Biochemist: A tryptophan sits in a loop with acidic residues on either side, a landmark on our target, a STAS/SEC14 domain-containing protein. The binder is an antibody Fv, numbered sequentially along each chain.

The target sequence is: MSDSKHVYEDQWGEIIDRPSIGLVELRWFDTTAPMSKEQFQKWLSTFADQVARAHRQRVLIDATSFRMNPAFMDGTWRDANIIPRYNAAGVTRFAFQMPAGMPMVGKPPAPEGPGRFPTGYFASRQEALGWLMSDQRAEPS

The starting binder is: VH: QVQLVQSGAEVKKPGASVKVSCKAFGYTFDDDKIHWVRQAPGQGLEWVGWIDIDDDDTNYAQKFQGRVTMTRDTSISTAYMELSRLRSDDTAVYYCARQNRGTAELEIWGQGTMVTVSS VL: DIQMTQSPSSVSASVGDRVTIACRASESDVAIANWYQQRPGKAPQLLIYATSILHSGVPSRFSGSGSGTDFTLTINSLQPEDFATYYCQQFEGLTMTFGGGTKLEIK

Here is the predicted structure of the unmutated complex.
Amino acid sequence: MSDSKHVYEDQWGEIIDRPSIGLVELRWFDTTAPMSKEQFQKWLSTFADQVARAHRQRVLIDATSFRMNPAFMDGTWRDANIIPRYNAAGVTRFAFQMPAGMPMVGKPPAPEGPGRFPTGYFASRQEALGWLMSDQRAEPS
Amino acid sequence: QVQLVQSGAEVKKPGASVKVSCKAFGYTFDDDKIHWVRQAPGQGLEWVGWIDIDDDDTNYAQKFQGRVTMTRDTSISTAYMELSRLRSDDTAVYYCARQNRGTAELEIWGQGTMVTVSS
Amino acid sequence: DIQMTQSPSSVSASVGDRVTIACRASESDVAIANWYQQRPGKAPQLLIYATSILHSGVPSRFSGSGSGTDFTLTINSLQPEDFATYYCQQFEGLTMTFGGGTKLEIK
């Protein structure tokens, strides 16, 4: 029986803890189109809090509806302030579900930034979950 | 083509329960939220709660905690709202509405179900 | 809890007029509003989402704007079918909140 629980939701997205499959899921909403850099960074901090609390090994980001202006992405900030928190929480696999046709889809999963876990990009939920659930150990740090 | 169709009007006495159904057509009923929103005669919209079709999780407005139960049956693409211990100020039109995966807005609404509570 | 205060509660206007409807959130961390139109005897219909994005099929005479706690819906050159009640809506903390509504009546 599913024991999944919505642990956070607002107008930009939702966070769902799925203990039975060892997963924390973020689902972005299409309302993210006007999202500011500061709002995005606060939201990522909230997500990192929930990942740390849940201590799940798997993370899925459903980015299929994410529409924030890409000029507001700050990879340096994320690498310094967010990804180390995923490492500390014990994350071993990190997956994005992307809109169809995105260029990163299909690349072999690999570590990104300071992450001690592979990150993969997938065109469908089935492919993302299949990889997350494959029982492969994450690459050694 | 996508639509939500609700059960018919109900007349109930104070203290009874009512169960309203909301059947989905034209899409796969497997991972949306269904919200319930009511409107008393001449009044505004009042949120009752939601059910997530994927995982059966629910969240209810504080006002309805302990009196409302939302369920779904994916085999017949139907959501339900049951409201118990009815009183006269529960008289309203009850709408179901779909929050699509990846949205925060209510795009598709049912036609509404009038529930009248009178002695 | 976020409260949404909508004003005016009613407005009388003529075909061709411009009308502006306001919605204010009680908390400063609210960043967007959604808007719905409800014609008499009908279910609400989505009009605008994410503050300013028109839902599919909505005429360009409708527009939305806002930031912080203050949001507006503007209807340019009112048409007969626009006489309805309008609601703003916010979703935060796993809960949904509607404004009190604005009834737009023919003068």
């Amino acid at each position: 029986m599913s024991d999944s629980k919505h642990v956070y939701e607002d107008q930009w997205g939702e966070i769902i803890d799925r203990p039975s499959i060892g997963l924390v899921e973020l689902r972005w909403f299409d309302t993210t189109a006007p999202m500011s850099k500061e709002q995005f960074q606060k939201w990522l901090s909230t997500f990192a809090d929930q990942v740390a609390r849940a201590h799940r090994q798997r993370v899925l980001i459903d980015a299929t509806s994410f529409r924030m202006n890409p000029a507001f992405m700050d990879g340096t900030w994320r690498d310094a302030n967010i990804i180390p928190r995923y490492n500390a929480a014990g994350v071993t696999r990190f997956a994005f579900q992307m809109p169809a046709g995105m260029p990163m889809v299909g690349k072999p999963p690999a570590p990104e930034g300071p992450g001690r876990f592979p990150t993969g990009y997938f065109a469908s939920r089935q492919e993302a979950l299949g990889w997350l659930m494959s029982d492969q150990r994450a690459e050694p740090s | 083509q996508v639509q939500l169709v609700q059960s018919g009007a109900e007349v109930k006495k104070p203290g009874a329960s009512v169960k309203v159904s909301c059947k989905a057509f034209g899409y796969t009923f497997d991972d949306d939220k269904i919200h319930w929103v009511r409107q008393a005669p001449g009044q505004g919209l009042e949120w009752v709660g939601w059910i997530d079709i994927d995982d059966d999780d629910t969240n209810y407005a504080q006002k309805f905690q302990g009196r409302v139960t939302m369920t779904r049956d994916t085999s017949i693409s139907t959501a339900y709202m049951e409201l118990s211990r009815l009183r006269s100020d529960d008289t309203a039109v009850y709408y179901c509405a779909r929050q699509n995966r990846g949205t925060a807005e209510l795009e598709i609404w049912g036609q509404g179900t009038m529930v009248t509570v009178s002695s | 809890d976020i409260q949404m205060t909508q004003s005016p509660s009613s407005v009388s206007a003529s075909v061709g007029d411009r009308v502006t409807i306001a919605c204010r959130a009680s908390e400063s961390d609210v960043a967007i509003a959604n808007w719905y139109q409800q014609r008499p005897g009908k279910a609400p219909q989505l009009l605008i989402y994410a503050t300013s994005i028109l839902h599919s099929g909505v005429p360009s005479r409708f527009s939305g704007s806002g930031s912080g706690t203050d949001f507006t819906l503007t209807i340019n050159s009112l048409q007969p079918e626009d006489f309805a009640t309008y609601y703003c809506q916010q979703f935060e903390g796993l809960t949904m909140t509607f404004g009190g509504g604005t009834k737009l009546e023919i003068k």

Structural biologist: However plausible they sound, the structures and binding effects here are all computed, not measured. Each mutant is built on and compared with the reference, the best design so far. Binder residues are marked heavy or light, and the others belong to the target.

Biochemist: Is binding preserved with heavy Asp52→Glu, in CDR-H2?

Structural biologist: No, it's predicted to be reduced. The change keeps the charge and adds a methylene, but neither this mutant nor the starting design has a reliable placement on the target, so contacts can't explain the drop.

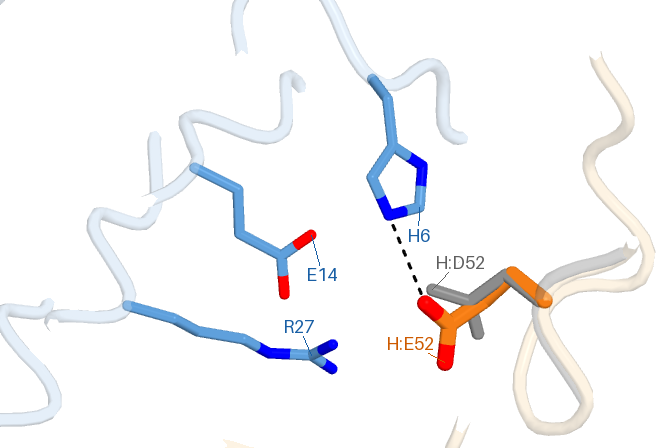
Heavy Asp52→Glu, with the old side chain in gray, the new one in orange, and target His6, Glu14 and Arg27 in blue. Dashes in these pictures mark polar contacts in a single prediction; only those that persist from model to model count as bonds in the text.

Biochemist: After heavy Asp55→Ser and heavy Arg101→Gly, does it bind more or less avidly?

Structural biologist: Less avidly, by prediction. CDR-H2 loses a negative charge, and CDR-H3 trades a long cation for a flexible glycine. The binding mode remains uncertain, so I can't say which matters.

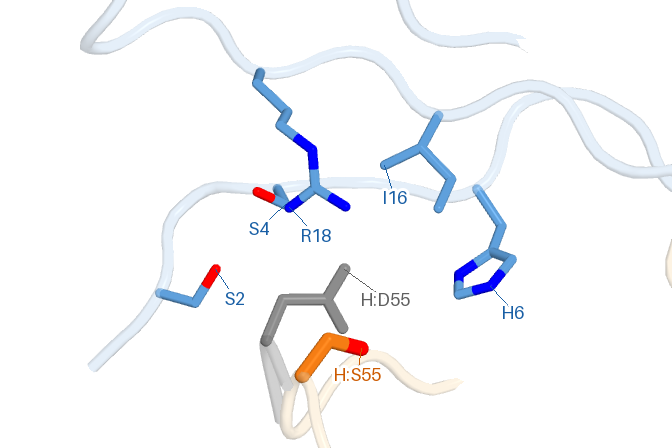
Heavy Asp55→Ser, with target Ser4, His6, Ile16 and Arg18.

Biochemist: I need a binder at least as good as the reference. Does light Glu92→Asp with light Leu94→Ile clear that bar?

Structural biologist: No, it's expected to fall short. Both CDR-L3 changes are conservative, one shortening an acid and the other moving a branch point, and there is no dependable interface to interpret. The starting design remains the reference.

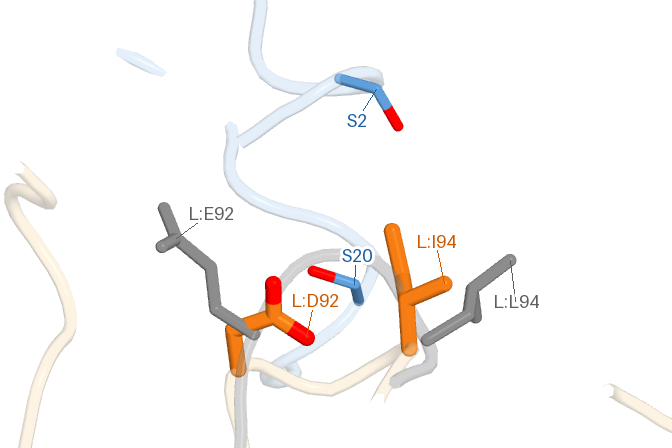
Light Glu92→Asp and Leu94→Ile, with the earlier binder overlaid on the mutant's pose, beside target Ser2 and Ser20.

Biochemist: Does binding survive heavy Arg101→Tyr with light Ala50→Thr?

Structural biologist: It survives and improves in the prediction, and this becomes the reference. A credible binding mode now appears. Heavy Tyr101, in CDR-H3, lies against target Arg27 and Asp62 and hydrogen-bonds to both, while light Thr50, in CDR-L2, rests on target Thr31 and Pro34. A tyrosine hydroxyl can donate and accept hydrogen bonds, which plausibly suits this mixed-charge patch, whereas arginine might be repelled by Arg27. Since the changes arrive together, neither gets sole credit.

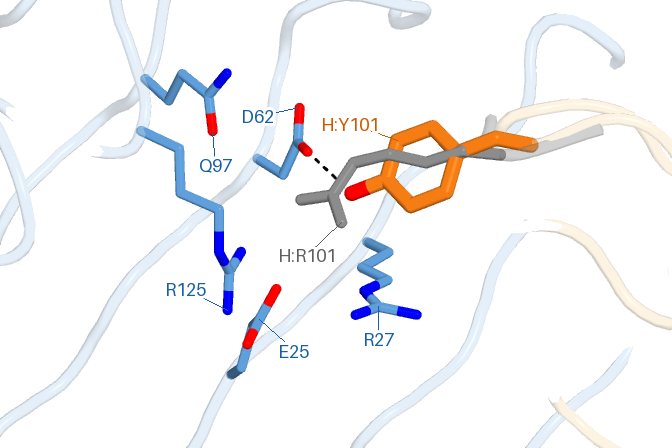
Heavy Arg101→Tyr, with target Glu25, Arg27, Asp62 and Arg125.

Biochemist: With heavy Asp55→Trp and light Ala31→Leu, is binding tighter or weaker?

Structural biologist: Far weaker, as modelled. In the reference, heavy Asp55 touches target Ser4 and forms a salt bridge with Arg18, and light Ala31, in CDR-L1, sits against that loop tryptophan, target Trp12. The mutant can no longer be placed reliably. Added bulk at either position may crowd the interface, and the lost charge could contribute.

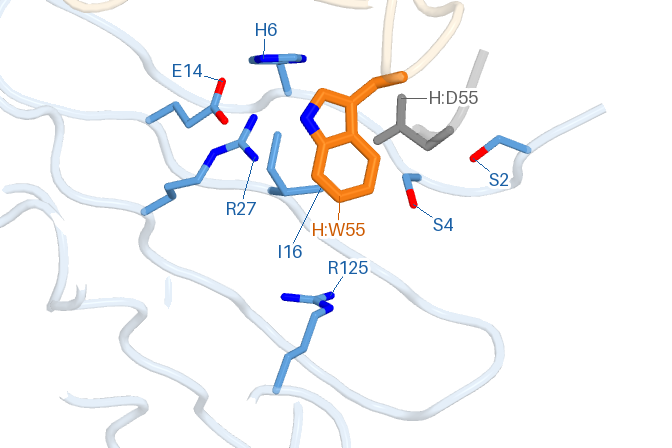
Heavy Asp55→Trp, with target Ser4, His6, Ile16 and Arg27.

Biochemist: Does light Leu94→Lys at least match the reference?

Structural biologist: No, it's predicted to fall far short. The leucine nestles against target His6, Tyr8 and Glu9, and with lysine no convincing complex emerges. Glu9 might seem to invite a positive charge, but this single change suggests that the spot depends on branched, nonpolar packing.

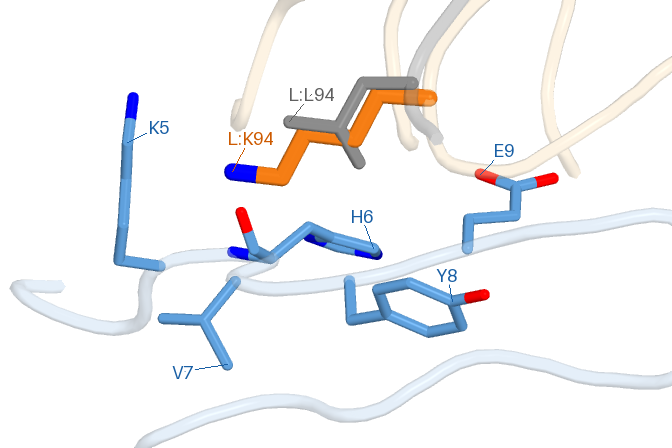
Light Leu94→Lys, overlaid on the reference pose, with target His6, Tyr8 and Glu9.

Biochemist: Is binding retained with light Thr50→Lys and light Gly93→Tyr?

Structural biologist: No, computed binding is greatly reduced. Light Thr50 normally meets target Thr31 and Pro34, and light Gly93, in CDR-L3, makes a backbone-to-backbone hydrogen bond with target Glu9. With larger residues at both, the binder's position becomes uncertain. Either may obstruct a close approach.

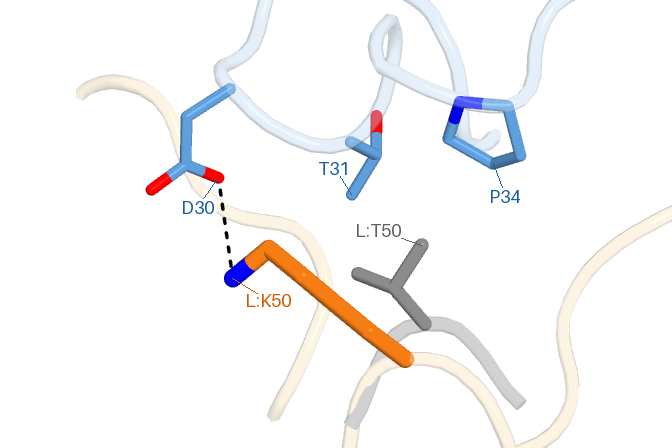
Light Thr50→Lys, with target Asp30, Thr31 and Pro34.

Biochemist: After heavy Asp54→Glu, in CDR-H2, does it bind more or less avidly?

Structural biologist: More avidly, the prediction suggests, so the change is carried forward. Either acid forms salt bridges with target Arg18 and Arg27, and nearby heavy Asp52 actually loses its bridge to Arg27. Glutamate's longer reach may suit the arginines, but the contacts alone don't explain the gain.

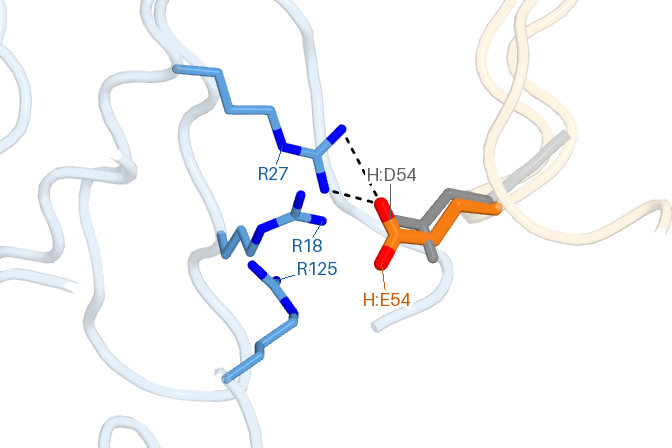
Heavy Asp54→Glu, with target Arg18, Arg27 and Arg125.

Biochemist: Does light Gly93→Asn with light Leu94→Arg measure up to this reference?

Structural biologist: No, it's expected to bind far more weakly. The reference has the backbone bond from light Gly93 to target Glu9, and light Leu94 against His6, Tyr8 and Glu9; the mutant has no trustworthy placement. That fits a long cation being unwelcome at light 94, although replacing the glycine could also distort the loop.

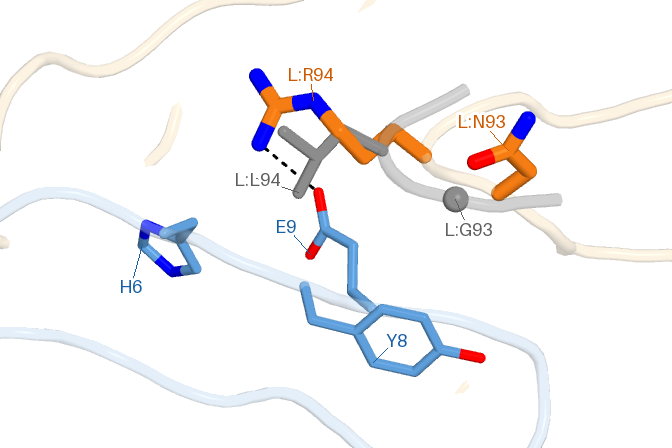
Light Gly93→Asn and Leu94→Arg, with target His6, Tyr8 and Glu9.

Biochemist: Is binding preserved with heavy Ala104→Arg and heavy Glu105→Tyr, in CDR-H3?

Structural biologist: Preserved and improved, by prediction, and both changes join the reference. Heavy Ala104 touches only target Phe29. Arginine keeps that contact, extends along Glu9 and Gln11, forms a salt bridge with Glu9 and hydrogen-bonds to the Asp10 backbone. Heavy Glu105 puts a negative charge near target Asp30, which the neutral tyrosine merely grazes.

Elsewhere, heavy Asp52 regains its bridge to Arg27, and heavy Asp55 gains a hydrogen bond to His6 as heavy Asp57 loses one. Heavy Lys33 and light Phe91 let go of Glu9. Better charge matching probably underlies the gain, but I can't divide it between the changes.

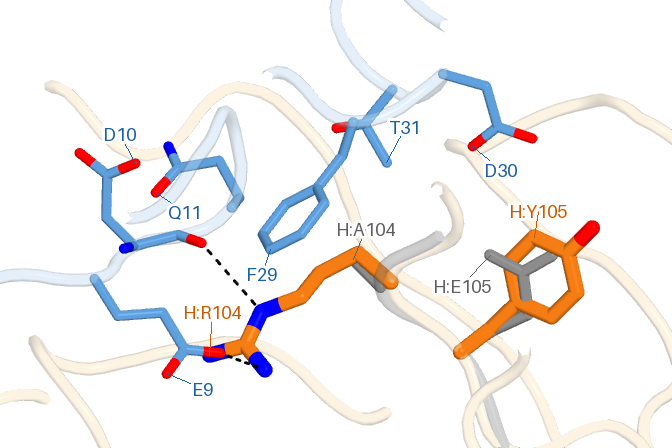
Heavy Ala104→Arg and Glu105→Tyr, with target Glu9, Asp10, Gln11, Phe29 and Asp30.

Biochemist: Do heavy Glu54→Asp and heavy Tyr101→Gly strengthen or weaken binding?

Structural biologist: They're predicted to weaken it. Heavy Glu54 by now reaches target Arg125 as well as Arg18 and Arg27, and the shorter acid loses Arg125. Glycine gives up the tyrosine's hold on Arg27 and Asp62. Heavy Asp55 gains a backbone hydrogen bond with Ser2, but light Ile32, Thr50 and Phe91 part from target Trp12, Pro34 and Gln11, respectively. Losing the ring is a plausible cost, though it isn't isolated here.

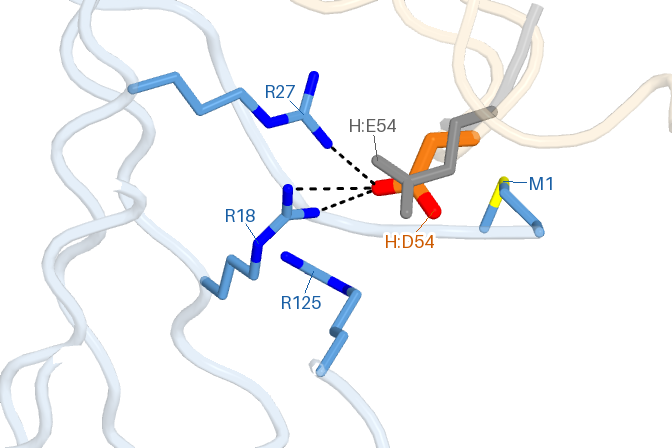
Heavy Glu54→Asp, with target Arg18, Arg27 and Arg125.

Biochemist: Does heavy Glu54→Tyr with heavy Gly102→Tyr clear the bar?

Structural biologist: No, modelled binding falls far below it. Heavy Tyr54 only leans on target Arg18, giving up the glutamate's salt bridges. Heavy Tyr102, in CDR-H3, keeps the glycine's backbone bond to Asp30, hydrogen-bonds to Asp62 and lies against Asp62, Thr64 and Ser65. Heavy Lys33 recovers its bridge to Glu9, but heavy Asp52 loses Arg27, light Ile32 loses Trp12 and light Thr50 loses Pro34. The added contacts may not repay the lost charge pairing, or the bulk may shift the binder.

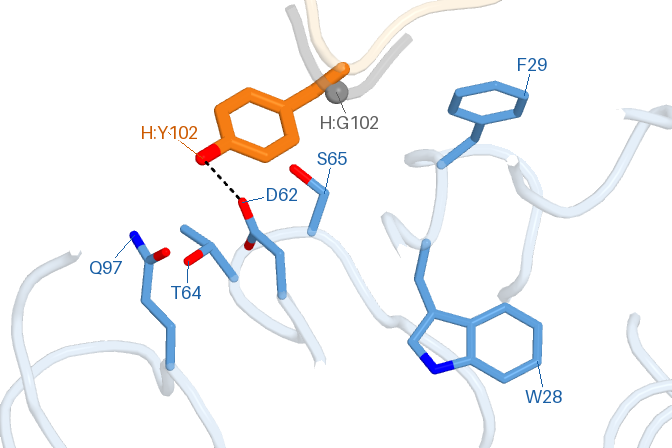
Heavy Gly102→Tyr, with target Phe29, Asp62, Thr64 and Ser65.

Biochemist: Is binding maintained with heavy Glu54→Asp and heavy Asp55→Ala?

Structural biologist: Yes, essentially maintained in the prediction, and the reference stays. This time heavy Asp54 keeps the bridges to target Arg18, Arg27 and Arg125. Heavy Ala55 only brushes the surface, losing the aspartate's hydrogen bond to His6 and bridge to Arg18. Heavy Lys33 and Asp57 pick up contacts with His6, while the latter loses its bridge to Lys5. So the acid at heavy 55 looks dispensable, at least while heavy 54 engages the arginines.

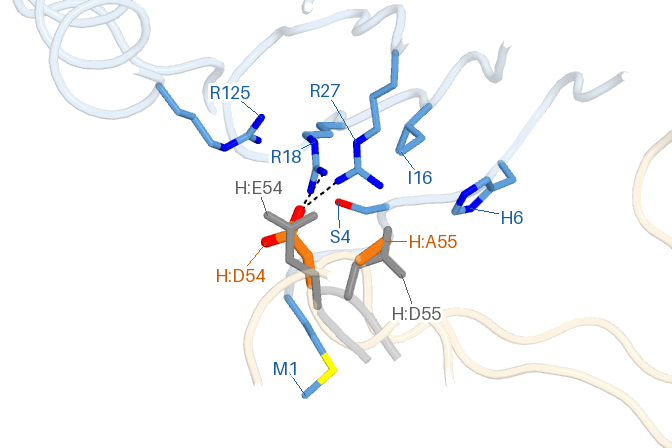
Heavy Glu54→Asp and Asp55→Ala, with target His6, Arg18, Arg27 and Arg125.

Biochemist: After light Ala33→Val, does it bind more or less avidly?

Structural biologist: Apparently neither; predicted binding looks unchanged, and the change isn't kept. Neither side chain at this CDR-L1 position makes lasting contact with the target, which probably explains the tolerance, although heavy Arg104 loses its packing against Glu9.

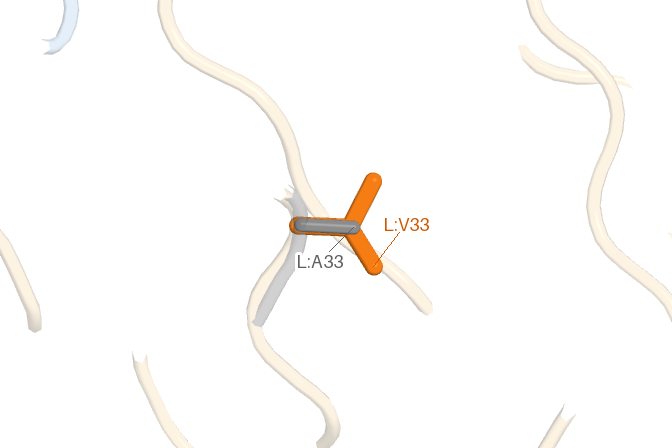
Light Ala33→Val, with no target residue near enough to draw.

Biochemist: Is heavy Lys33→Arg, in CDR-H1, at least as good as the reference?

Structural biologist: No, it's computed to fall short. The lysine pairs with target Glu14, and arginine keeps that while adding a bridge to Glu9 and a hydrogen bond to His6. Heavy Asp55 gains a backbone bond with Ser2, and heavy Asp52 escapes the like charge of Glu14. However, light Ile32 leaves Trp12 and light Thr50 leaves Pro34. Perhaps the local gains come at the expense of the light chain's fit.

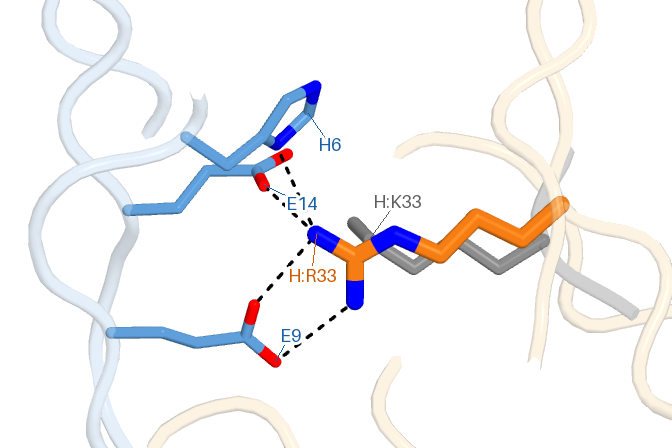
Heavy Lys33→Arg, with target His6, Glu9 and Glu14.

Biochemist: Is binding preserved with heavy Arg104→Ser and light Phe91→His?

Structural biologist: No, it's predicted to drop sharply. In the reference, heavy Arg104 engages target Glu9, Asp10, Gln11 and Phe29, and light Phe91, in CDR-L3, rests on Gln11. The mutant has no well-defined binding mode. Serine lacks arginine's reach and charge, and histidine is more polar than phenylalanine, so either could loosen the grip on that loop.

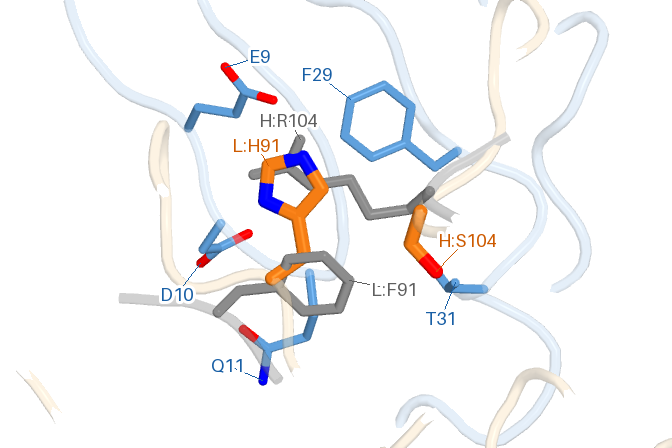
Heavy Arg104→Ser and light Phe91→His, overlaid on the reference pose, with target Glu9, Asp10, Gln11 and Phe29.

Biochemist: Which design comes out best overall?

Structural biologist: The one carrying heavy Asp54→Glu, Arg101→Tyr, Ala104→Arg and Glu105→Tyr, plus light Ala50→Thr. It's predicted to bind far better than the start, with moderate confidence in the interface.

Its sequence is: VH: QVQLVQSGAEVKKPGASVKVSCKAFGYTFDDDKIHWVRQAPGQGLEWVGWIDIEDDDTNYAQKFQGRVTMTRDTSISTAYMELSRLRSDDTAVYYCARQNYGTRYLEIWGQGTMVTVSS VL: DIQMTQSPSSVSASVGDRVTIACRASESDVAIANWYQQRPGKAPQLLIYTTSILHSGVPSRFSGSGSGTDFTLTINSLQPEDFATYYCQQFEGLTMTFGGGTKLEIK

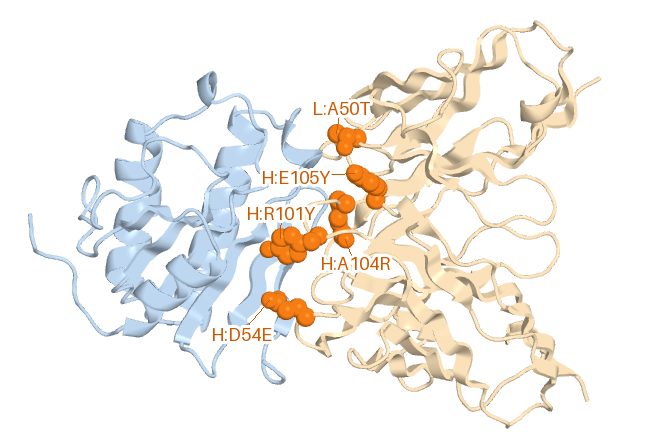
The whole final complex, with the target in pale blue, the binder in pale orange and the side chains that differ from the start as orange spheres.

Biochemist: So what does this target want from a binder?

Structural biologist: The predictions favor matching its charges patch by patch. That means an acid at heavy 54 facing target Arg18, Arg27 and Arg125, with glutamate ahead in the direct comparison, and tyrosine at heavy 101 against Arg27 and Asp62. They favor arginine at heavy 104 for the Glu9 region, together with a neutral heavy 105 near Asp30, and lysine over arginine at heavy 33, opposite Glu14.

On the light chain, they favor close packing, with light Leu94 against target Tyr8 and Glu9, light Phe91 on Gln11, light Ala31 and Ile32 on Trp12, and light Thr50 on Thr31 and Pro34. They argue against a long cation at light 94 and, less certainly because those changes come in pairs, against bulky replacements at light 31, 50 and 93 or heavy 54, 55 and 102. Extra heavy-chain contacts don't appear to help when the light chain loses its packing on Trp12 and Pro34.